Q: Which surface of the target does this binder cover? The target is a SAM-dependent methyltransferase from Nocardiopsaceae, possibly one domain of it, and the binder is a 79-residue minibinder.
Target sequence: MSRFTSPPFLRQAGGKHVRAHPPPAVDLTRPSVARLHSFHLKGKDHFEADRDLAGRAERAAPGFQDLVLGERAFLQRAVRHLCADLGIRQFIQFGAGLPAPGDPHEIAHESDPRARVVYATDDPVVLTHHLALLRDRRTTTAVRASLTRPDRLLDSSETRSFLDLDEPVGLLLAGAVTHTSDADHPAEHIAALRDALAPGSHMVLSHYCRPDSAVFPKDAARAEQLEQVFAERLRSGRWRSRRAILDFFEGWRVAEPGVIEVQRWRTLPVAPPVPGCYQMPQRNRRLLIGGVAGI
Starting binder sequence: EEEEEEEKEELQKLLKEAMEFLKPRSKDALDFIKQLEELAKATNNPRVLRDLRGFVKSIVIRAMKRFGAYDLAERFRRR

Co-folded model of the target and the binder:
């Protein structure tokens, strides 16, 4: 897949030509993934639309919050593994959320305070929080990009000056693929990232899962109800089959213990509490799987 | 109705103070806050205004802490 560059886009404002970067737009009437997650993480960055979605998800399948917290904890355990055990010192997170304690760079800095993280997002609220309102850090940056155009991230001057793509990268896809439709061809973009990253790079991927209805009919029904709520209110969010999720790992070497329920993935003791120690209640464990895989 | 008008007025005061703080410090943050000001002017919906107030406070407190204005951030938090 060849490198892509988008043409600059030009906008007139007040009789003058304005080039390149239109101002970020905020739409408070539609929910966003990042603000929904902020609500469940007890943050303050959410609006009525986000809270309404959260309420509808809870009514459709009690304990939706378990998936948000469980996925965050899995990401924290996986980043720690990549840093401490595999020596990875640079990371790209697609679908980055609003800044929160225990974010990937904080976990990576437990092992190496110079570890670098690029937070990639097309959510203007998230982008603004990382770039304009929070402390400029030598070890973190944010780039306007989505998983559907990984070339825009990899070819950006911000990424190229900030990361060394000839060295291993931790690719963080905790939830980003969940919100990428089949029509956007997420497997192709993951494969393009695989082919562009250096040997020794690892992918961390988690995804909402629809269990086999013949074996787990209650869990499959919960997944279907959640997917319907998200389709209606957010217009994204897939609870994919285990088989479809495994296809995203094609061409990667999946590390032990495999692509499994995230609650069972290298679980930490509850005490003392550290990032990653959250324990999912039993009822939703089958609805969220993930794994780590190298190249 | 009178309570709704007071909430809108207090939000406009918060936005004005935020913009004065950000103007010499961050053009991108100023532009973002200006976007929120336009949204606040465009609505009388008390739920939207309340959400905007909380959102503005969260952003401004973070910005004040970023630029070392901790006393201002604490006073802003109490409003």

A: It covers a patch built from loops and helices. One target loop offers P24, A25, V26 and L28, which are mostly nonpolar. A second offers K44, D45, H46 and F47, and runs into a helix carrying E48 and R51. A further target helix presents V125, T128, H129, A132 and L133. The binder meets all this with its helices 2 and 3. At the start, binder F32 and L39 pack on the first loop, Q35 hydrogen-bonds to its backbone, F55 packs on target D45, F47, V125 and H129, and binder R47, D51 and R62 form salt bridges with target E48, R51 and D45. Every structure and every binding outcome discussed here is computed; none is a laboratory measurement.

Q: Trial 1 makes two changes in helix 3, I59F and A63I. I59 packs on the target's H129, while A63 lies close to L133 with little contact. What follows?

A: Computed binding goes up by a large margin, and both changes join the incumbent. F59 still packs on the target's H129 and adds A132; I63 now packs on A132 and L133. Binder R66 also gains packing on L133. The likely reason is that larger nonpolar side chains cover more of this nonpolar helix face, though the pair can't be split.

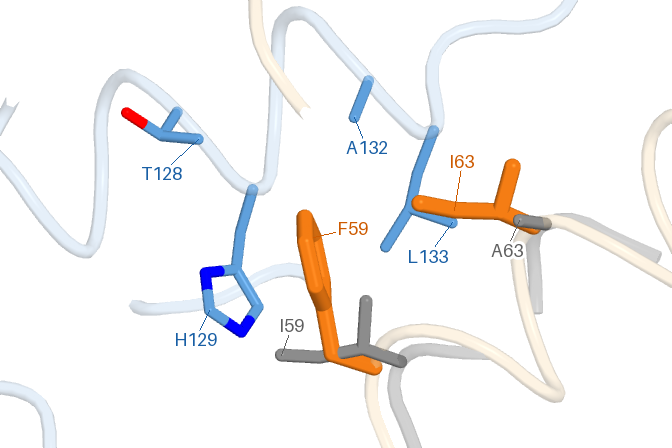
I59F and A63I on the binder, old side chains in gray and new ones in orange, beside the target's T128, H129, A132 and L133 in blue. The close-ups each come from a single predicted structure, whose polar contacts are dashed; a bond that most other predictions lack is treated as absent in the text.

Q: Trial 2 is F32Y, in helix 2. F32 packs on the target's V26, V125, T128 and H129, and the change adds a hydroxyl to its ring. How does it do?

A: It is a poorer predicted binder, so F32 stays. Y32 keeps V125, T128 and H129 but loses V26, and binder D28 no longer packs on the target's L131. A plausible reason is that the polar hydroxyl suits these largely nonpolar surroundings less well than a plain ring.

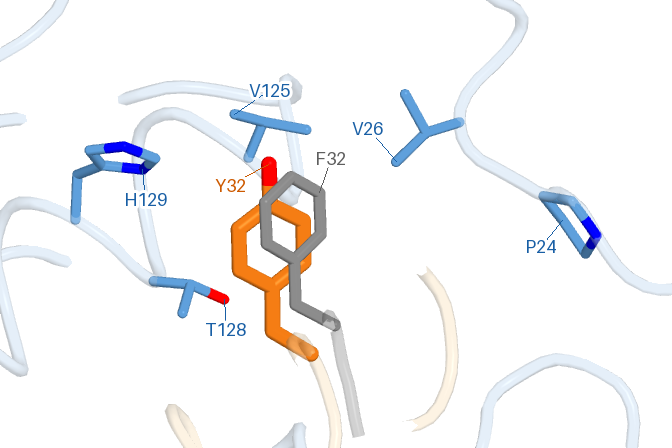
F32Y on the binder, near the target's P24, V26, V125, T128 and H129.

Q: Trial 3 pairs D51Y with F59Y. D51 packs on the target's F47, hydrogen-bonds to the backbone of E48 and forms a salt bridge with the target's R51. What do two tyrosines do?

A: Predicted binding is reduced, and the incumbent is kept. The model places the binder differently: Y51 packs on the target's P150, D151, A192, L193 and A196 and hydrogen-bonds to H189, while Y59 packs on H185. Removing the acid that pairs with the target's R51 may help to destabilize the original placement, but the contacts don't show which change matters more.

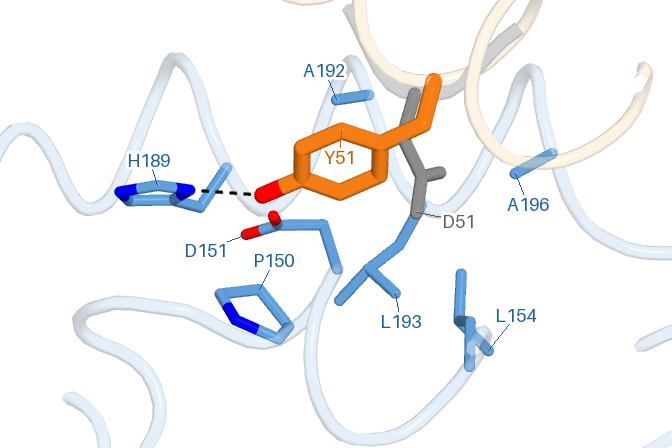
D51Y, with the old binder laid onto the new pose, near the target's P150, D151, L154, H189, A192, L193 and A196.

Q: Trial 4 makes I63L and R66L together, near the end of the helix 3 contact. R66 packs on the target's L133 and hydrogen-bonds to the backbone of L134. Does leucine serve at both places?

A: The pair is expected to reduce affinity and is dropped. L63 packs on A132 and L133 just as I63 does. L66 packs on L133 and R135 but can't make the hydrogen bond to the backbone of L134, which is the clearest loss and a reasonable suspect. Binder D28 also loses its packing on L131.

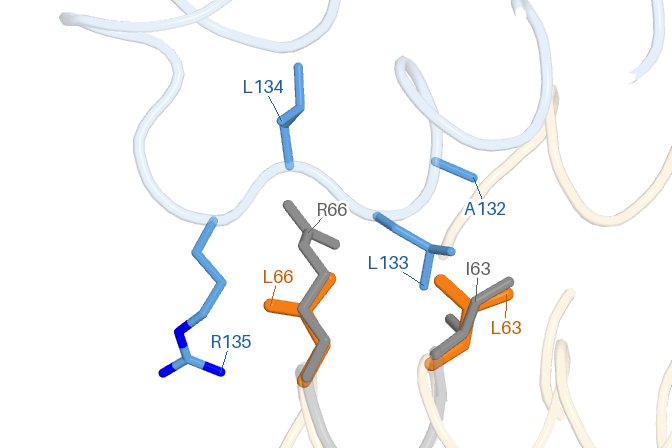
R66L and I63L on the binder, near the target's A132, L133, L134 and R135.

Q: Trial 5 combines D28L in helix 2 with F55L in helix 3. D28 packs on the target's L131, and F55 on D45, F47, V125 and H129. Which way does it go?

A: Computed binding goes down, so neither change is carried forward. L28 holds L131 and adds A132, yet L55 keeps only D45 and F47, giving up V125 and H129. Binder F32 also loses V26. Leucine's smaller, non-aromatic side chain probably fills the space at 55 less well, though D28L may share the blame.

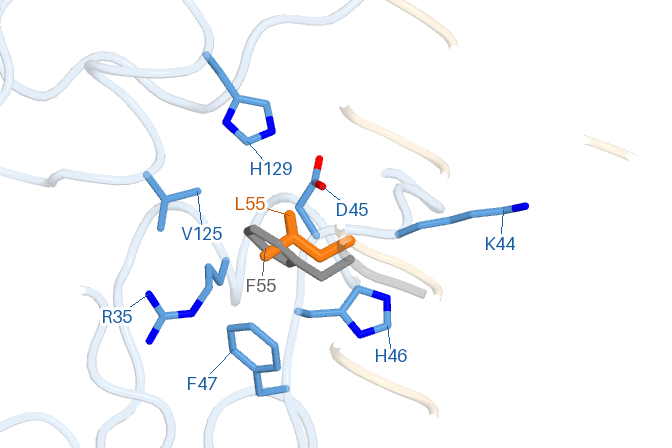
F55L on the binder, near the target's R35, K44, D45, H46, F47, V125 and H129.

Q: Trial 6 also alters position 55, with F55N, alongside L36K. L36 packs on the target's V26. What do these polar side chains bring?

A: They make a much poorer predicted binder, and the incumbent stands. N55 hydrogen-bonds to the target's D45 but packs on none of F55's former partners, and K36 has almost no contact. Binder F32 loses V26 and V125. A new salt bridge between binder D28 and the target's R137 doesn't make up for this. Both changes swap nonpolar bulk for polarity, which probably costs packing.

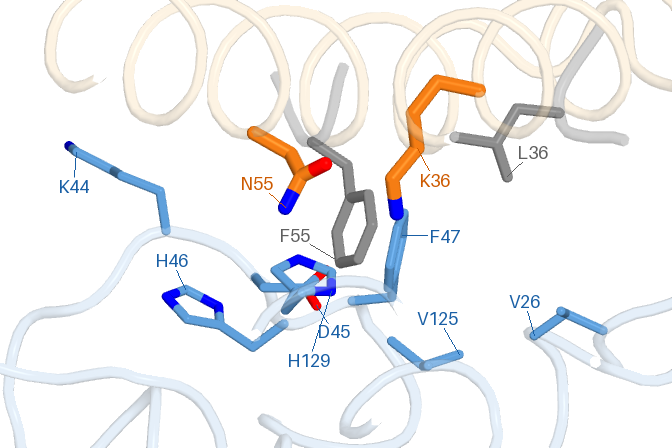
F55N and L36K on the binder, near the target's V26, K44, D45, H46, F47, V125 and H129.

Q: Trial 7 is Q35F with F55V. Q35 hydrogen-bonds to the backbone of the target's A25 and V26 and packs on A25. Is the exchange of one aromatic for another neutral?

A: No, predicted binding is reduced and both changes are discarded. F35 packs on the target's F4 and V26 but loses the hydrogen bonds to the loop backbone. V55 retains only F47, perhaps because it is too small to reach the rest. The two losses can't be weighed separately.

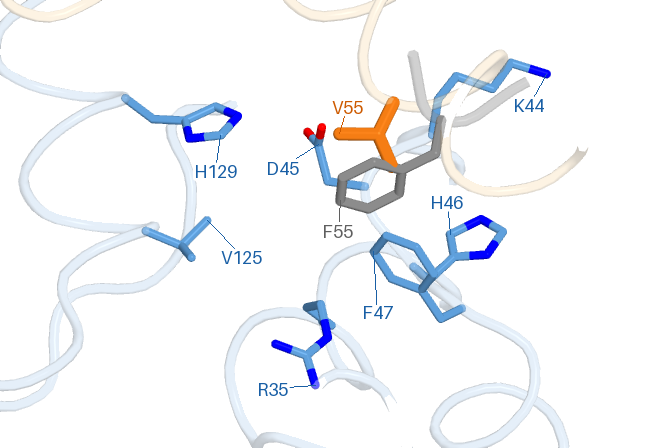
F55V on the binder, near the target's R35, K44, D45, H46, F47, V125 and H129.

Q: Trial 8 changes position 35 to threonine, Q35T, and adds R62G in helix 3. R62 forms a salt bridge with the target's D45 and packs on L133. What is the result?

A: Computed binding goes down sharply, and the incumbent remains. T35 makes only slight contact with P23 and P24 and no hydrogen bond to the loop backbone. G62, having no side chain, can't form the salt bridge with D45. Either loss could contribute.

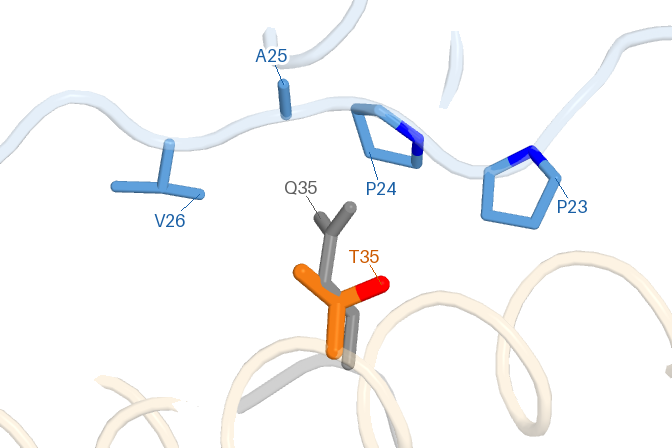
Q35T on the binder, near the target's P23, P24, A25 and V26.

Q: Trial 9 makes G54T and R66K, both in helix 3. G54 has no steady contact with the target. Does this pair help or hurt?

A: It is a better predicted binder, so T54 and K66 enter the incumbent. T54 packs on the target's K44. K66 packs on L133 and R135 and hydrogen-bonds to the backbone of A132 and L134. Lysine keeps the positive charge and hydrogen-bonding ability of arginine, which may be why it is accepted here; the gain belongs to the pair.

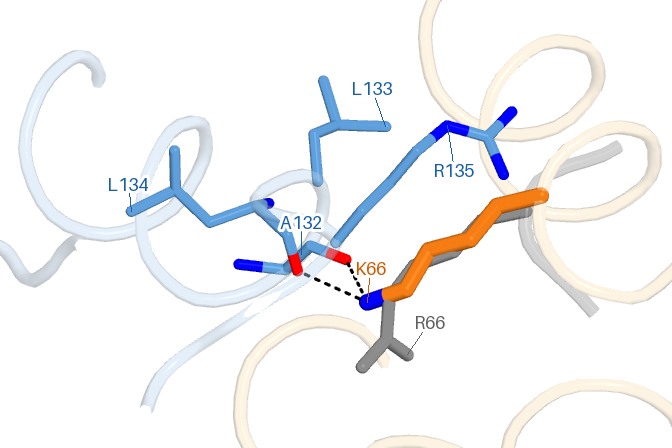
R66K on the binder, near the target's A132, L133, L134 and R135.

Q: Trial 10 puts two positive charges on helix 2, A29R and L36K. In the incumbent, A29 lies near the target's A132 and L36 near L28, both with little contact. What happens?

A: The pair is expected to reduce affinity greatly, and it is rejected. The model isn't sure how this version sits on the target, so its contacts can't explain the result.

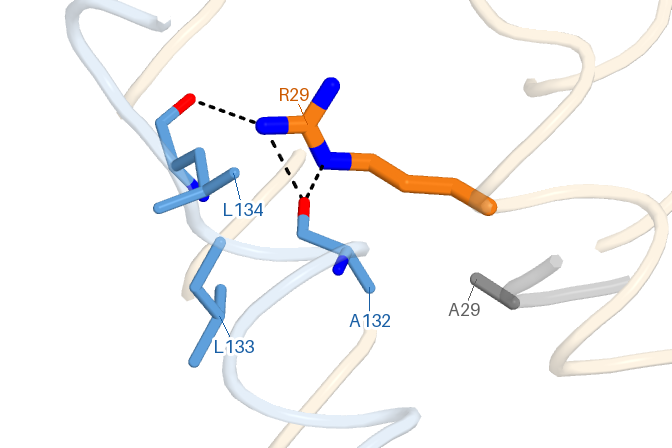
A29R on the binder, near the target's A132, L133 and L134.

Q: Trial 11 tries an aromatic at position 36, L36Y, together with R62N. Where does that leave the design?

A: Far behind the incumbent, which is unchanged: this is a much poorer predicted binder. Y36 does pack on the target's V26, so added contact there doesn't rescue it. N62 still packs on L133 but loses the salt bridge with D45, a likely cost of removing the positive charge.

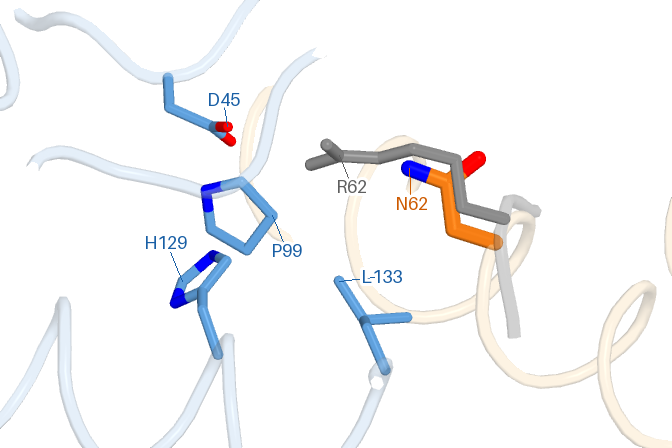
R62N on the binder, near the target's D45, P99, H129 and L133.

Q: Trial 12 is a single change, F55Y. It keeps the ring and adds a hydroxyl. What is its effect?

A: Predicted binding is improved, and Y55 joins the incumbent. It keeps the packing on the target's D45, F47 and H129, adds H46, and gains a hydrogen bond to H129. Here the hydroxyl has a polar partner, which plausibly explains the gain, and no other change shares the credit.

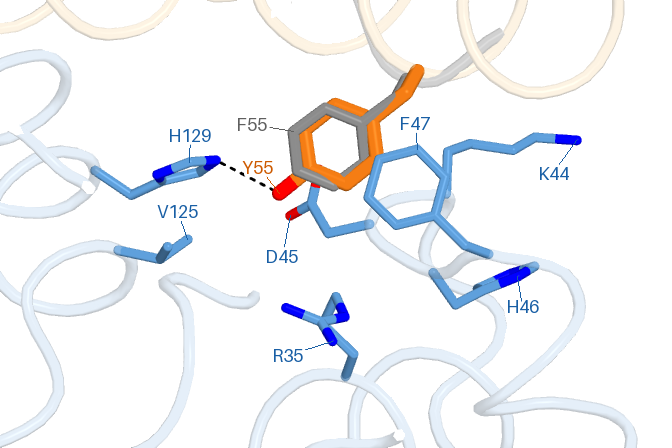
F55Y on the binder, near the target's R35, K44, D45, H46, F47, V125 and H129.

Q: Trial 13 returns to position 32 with F32L, a smaller nonpolar side chain. Does it matter?

A: Predicted binding is essentially unchanged, so the incumbent keeps F32. L32 packs only on T128, and Y55 loses H46, while I63 gains A132. The contacts don't clearly explain why so much lost packing costs so little.

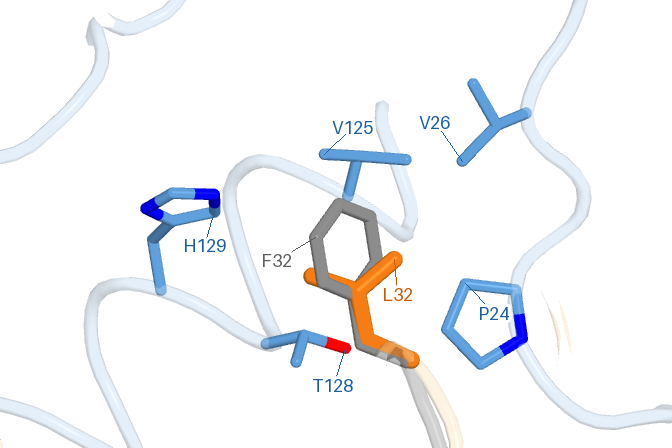
F32L on the binder, near the target's P24, V26, V125, T128 and H129.

Q: Trial 14 repeats F32L and adds R47Q, which removes the charge that pairs with the target's E48. What now?

A: Again there is no real difference in computed binding, and the incumbent stays. Q47 makes only slight contact with E48 and R51, so the salt bridge is gone, yet no penalty appears. That hints that this charge pair adds little, at least with L32 present.

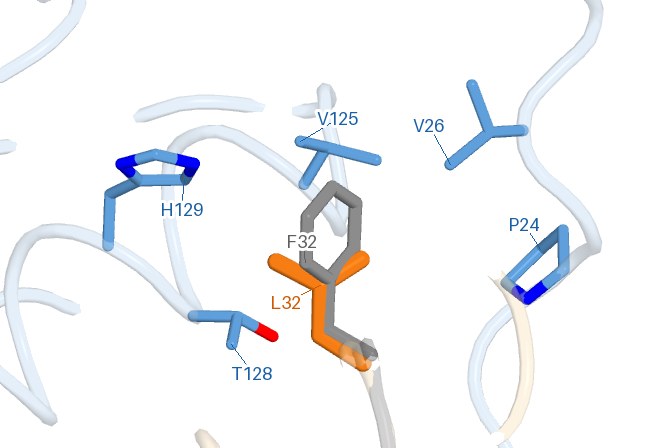
F32L on the binder, near the target's P24, V26, V125, T128 and H129.

Q: Which design stands at the end?

A: The one from trial 12, with I59F, A63I, G54T, R66K and F55Y. It is a far better predicted binder than the starting design.
Final binder sequence: EEEEEEEKEELQKLLKEAMEFLKPRSKDALDFIKQLEELAKATNNPRVLRDLRTYVKSFVIRIMKKFGAYDLAERFRRR

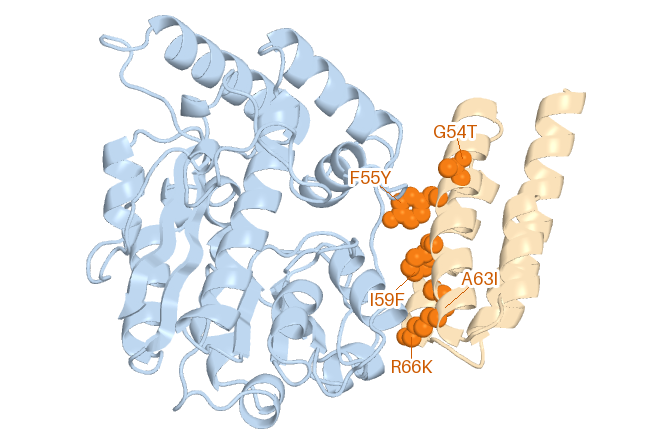
The whole final complex, target in pale blue and binder in pale orange, with the side chains that differ from the start as orange spheres.

Q: What does this target want from a binder?

A: The predictions favor an aromatic at 55, best as tyrosine, against the target's D45, H46, F47 and H129; leucine, asparagine and valine all came with losses, though always beside another change. They favor nonpolar bulk at 59 and 63 against H129, A132 and L133, with phenylalanine and isoleucine the pair that gained. Position 32 accepts phenylalanine or leucine, but tyrosine lowers predicted binding.

Polar and charged side chains earn a place where they have partners. Position 66 does best with a long, positive side chain that reaches the backbone near L134. Keeping R62 opposite D45, Q35 on the backbone of the 24–26 loop, and D51 beside the target's R51 also looks wise, though their replacements were tried only in pairs. R47 seems more replaceable.

What to avoid, with the same caution about pairs, is lysine or tyrosine in place of L36, and small or flexible substitutes where a side chain fills space or pairs a charge.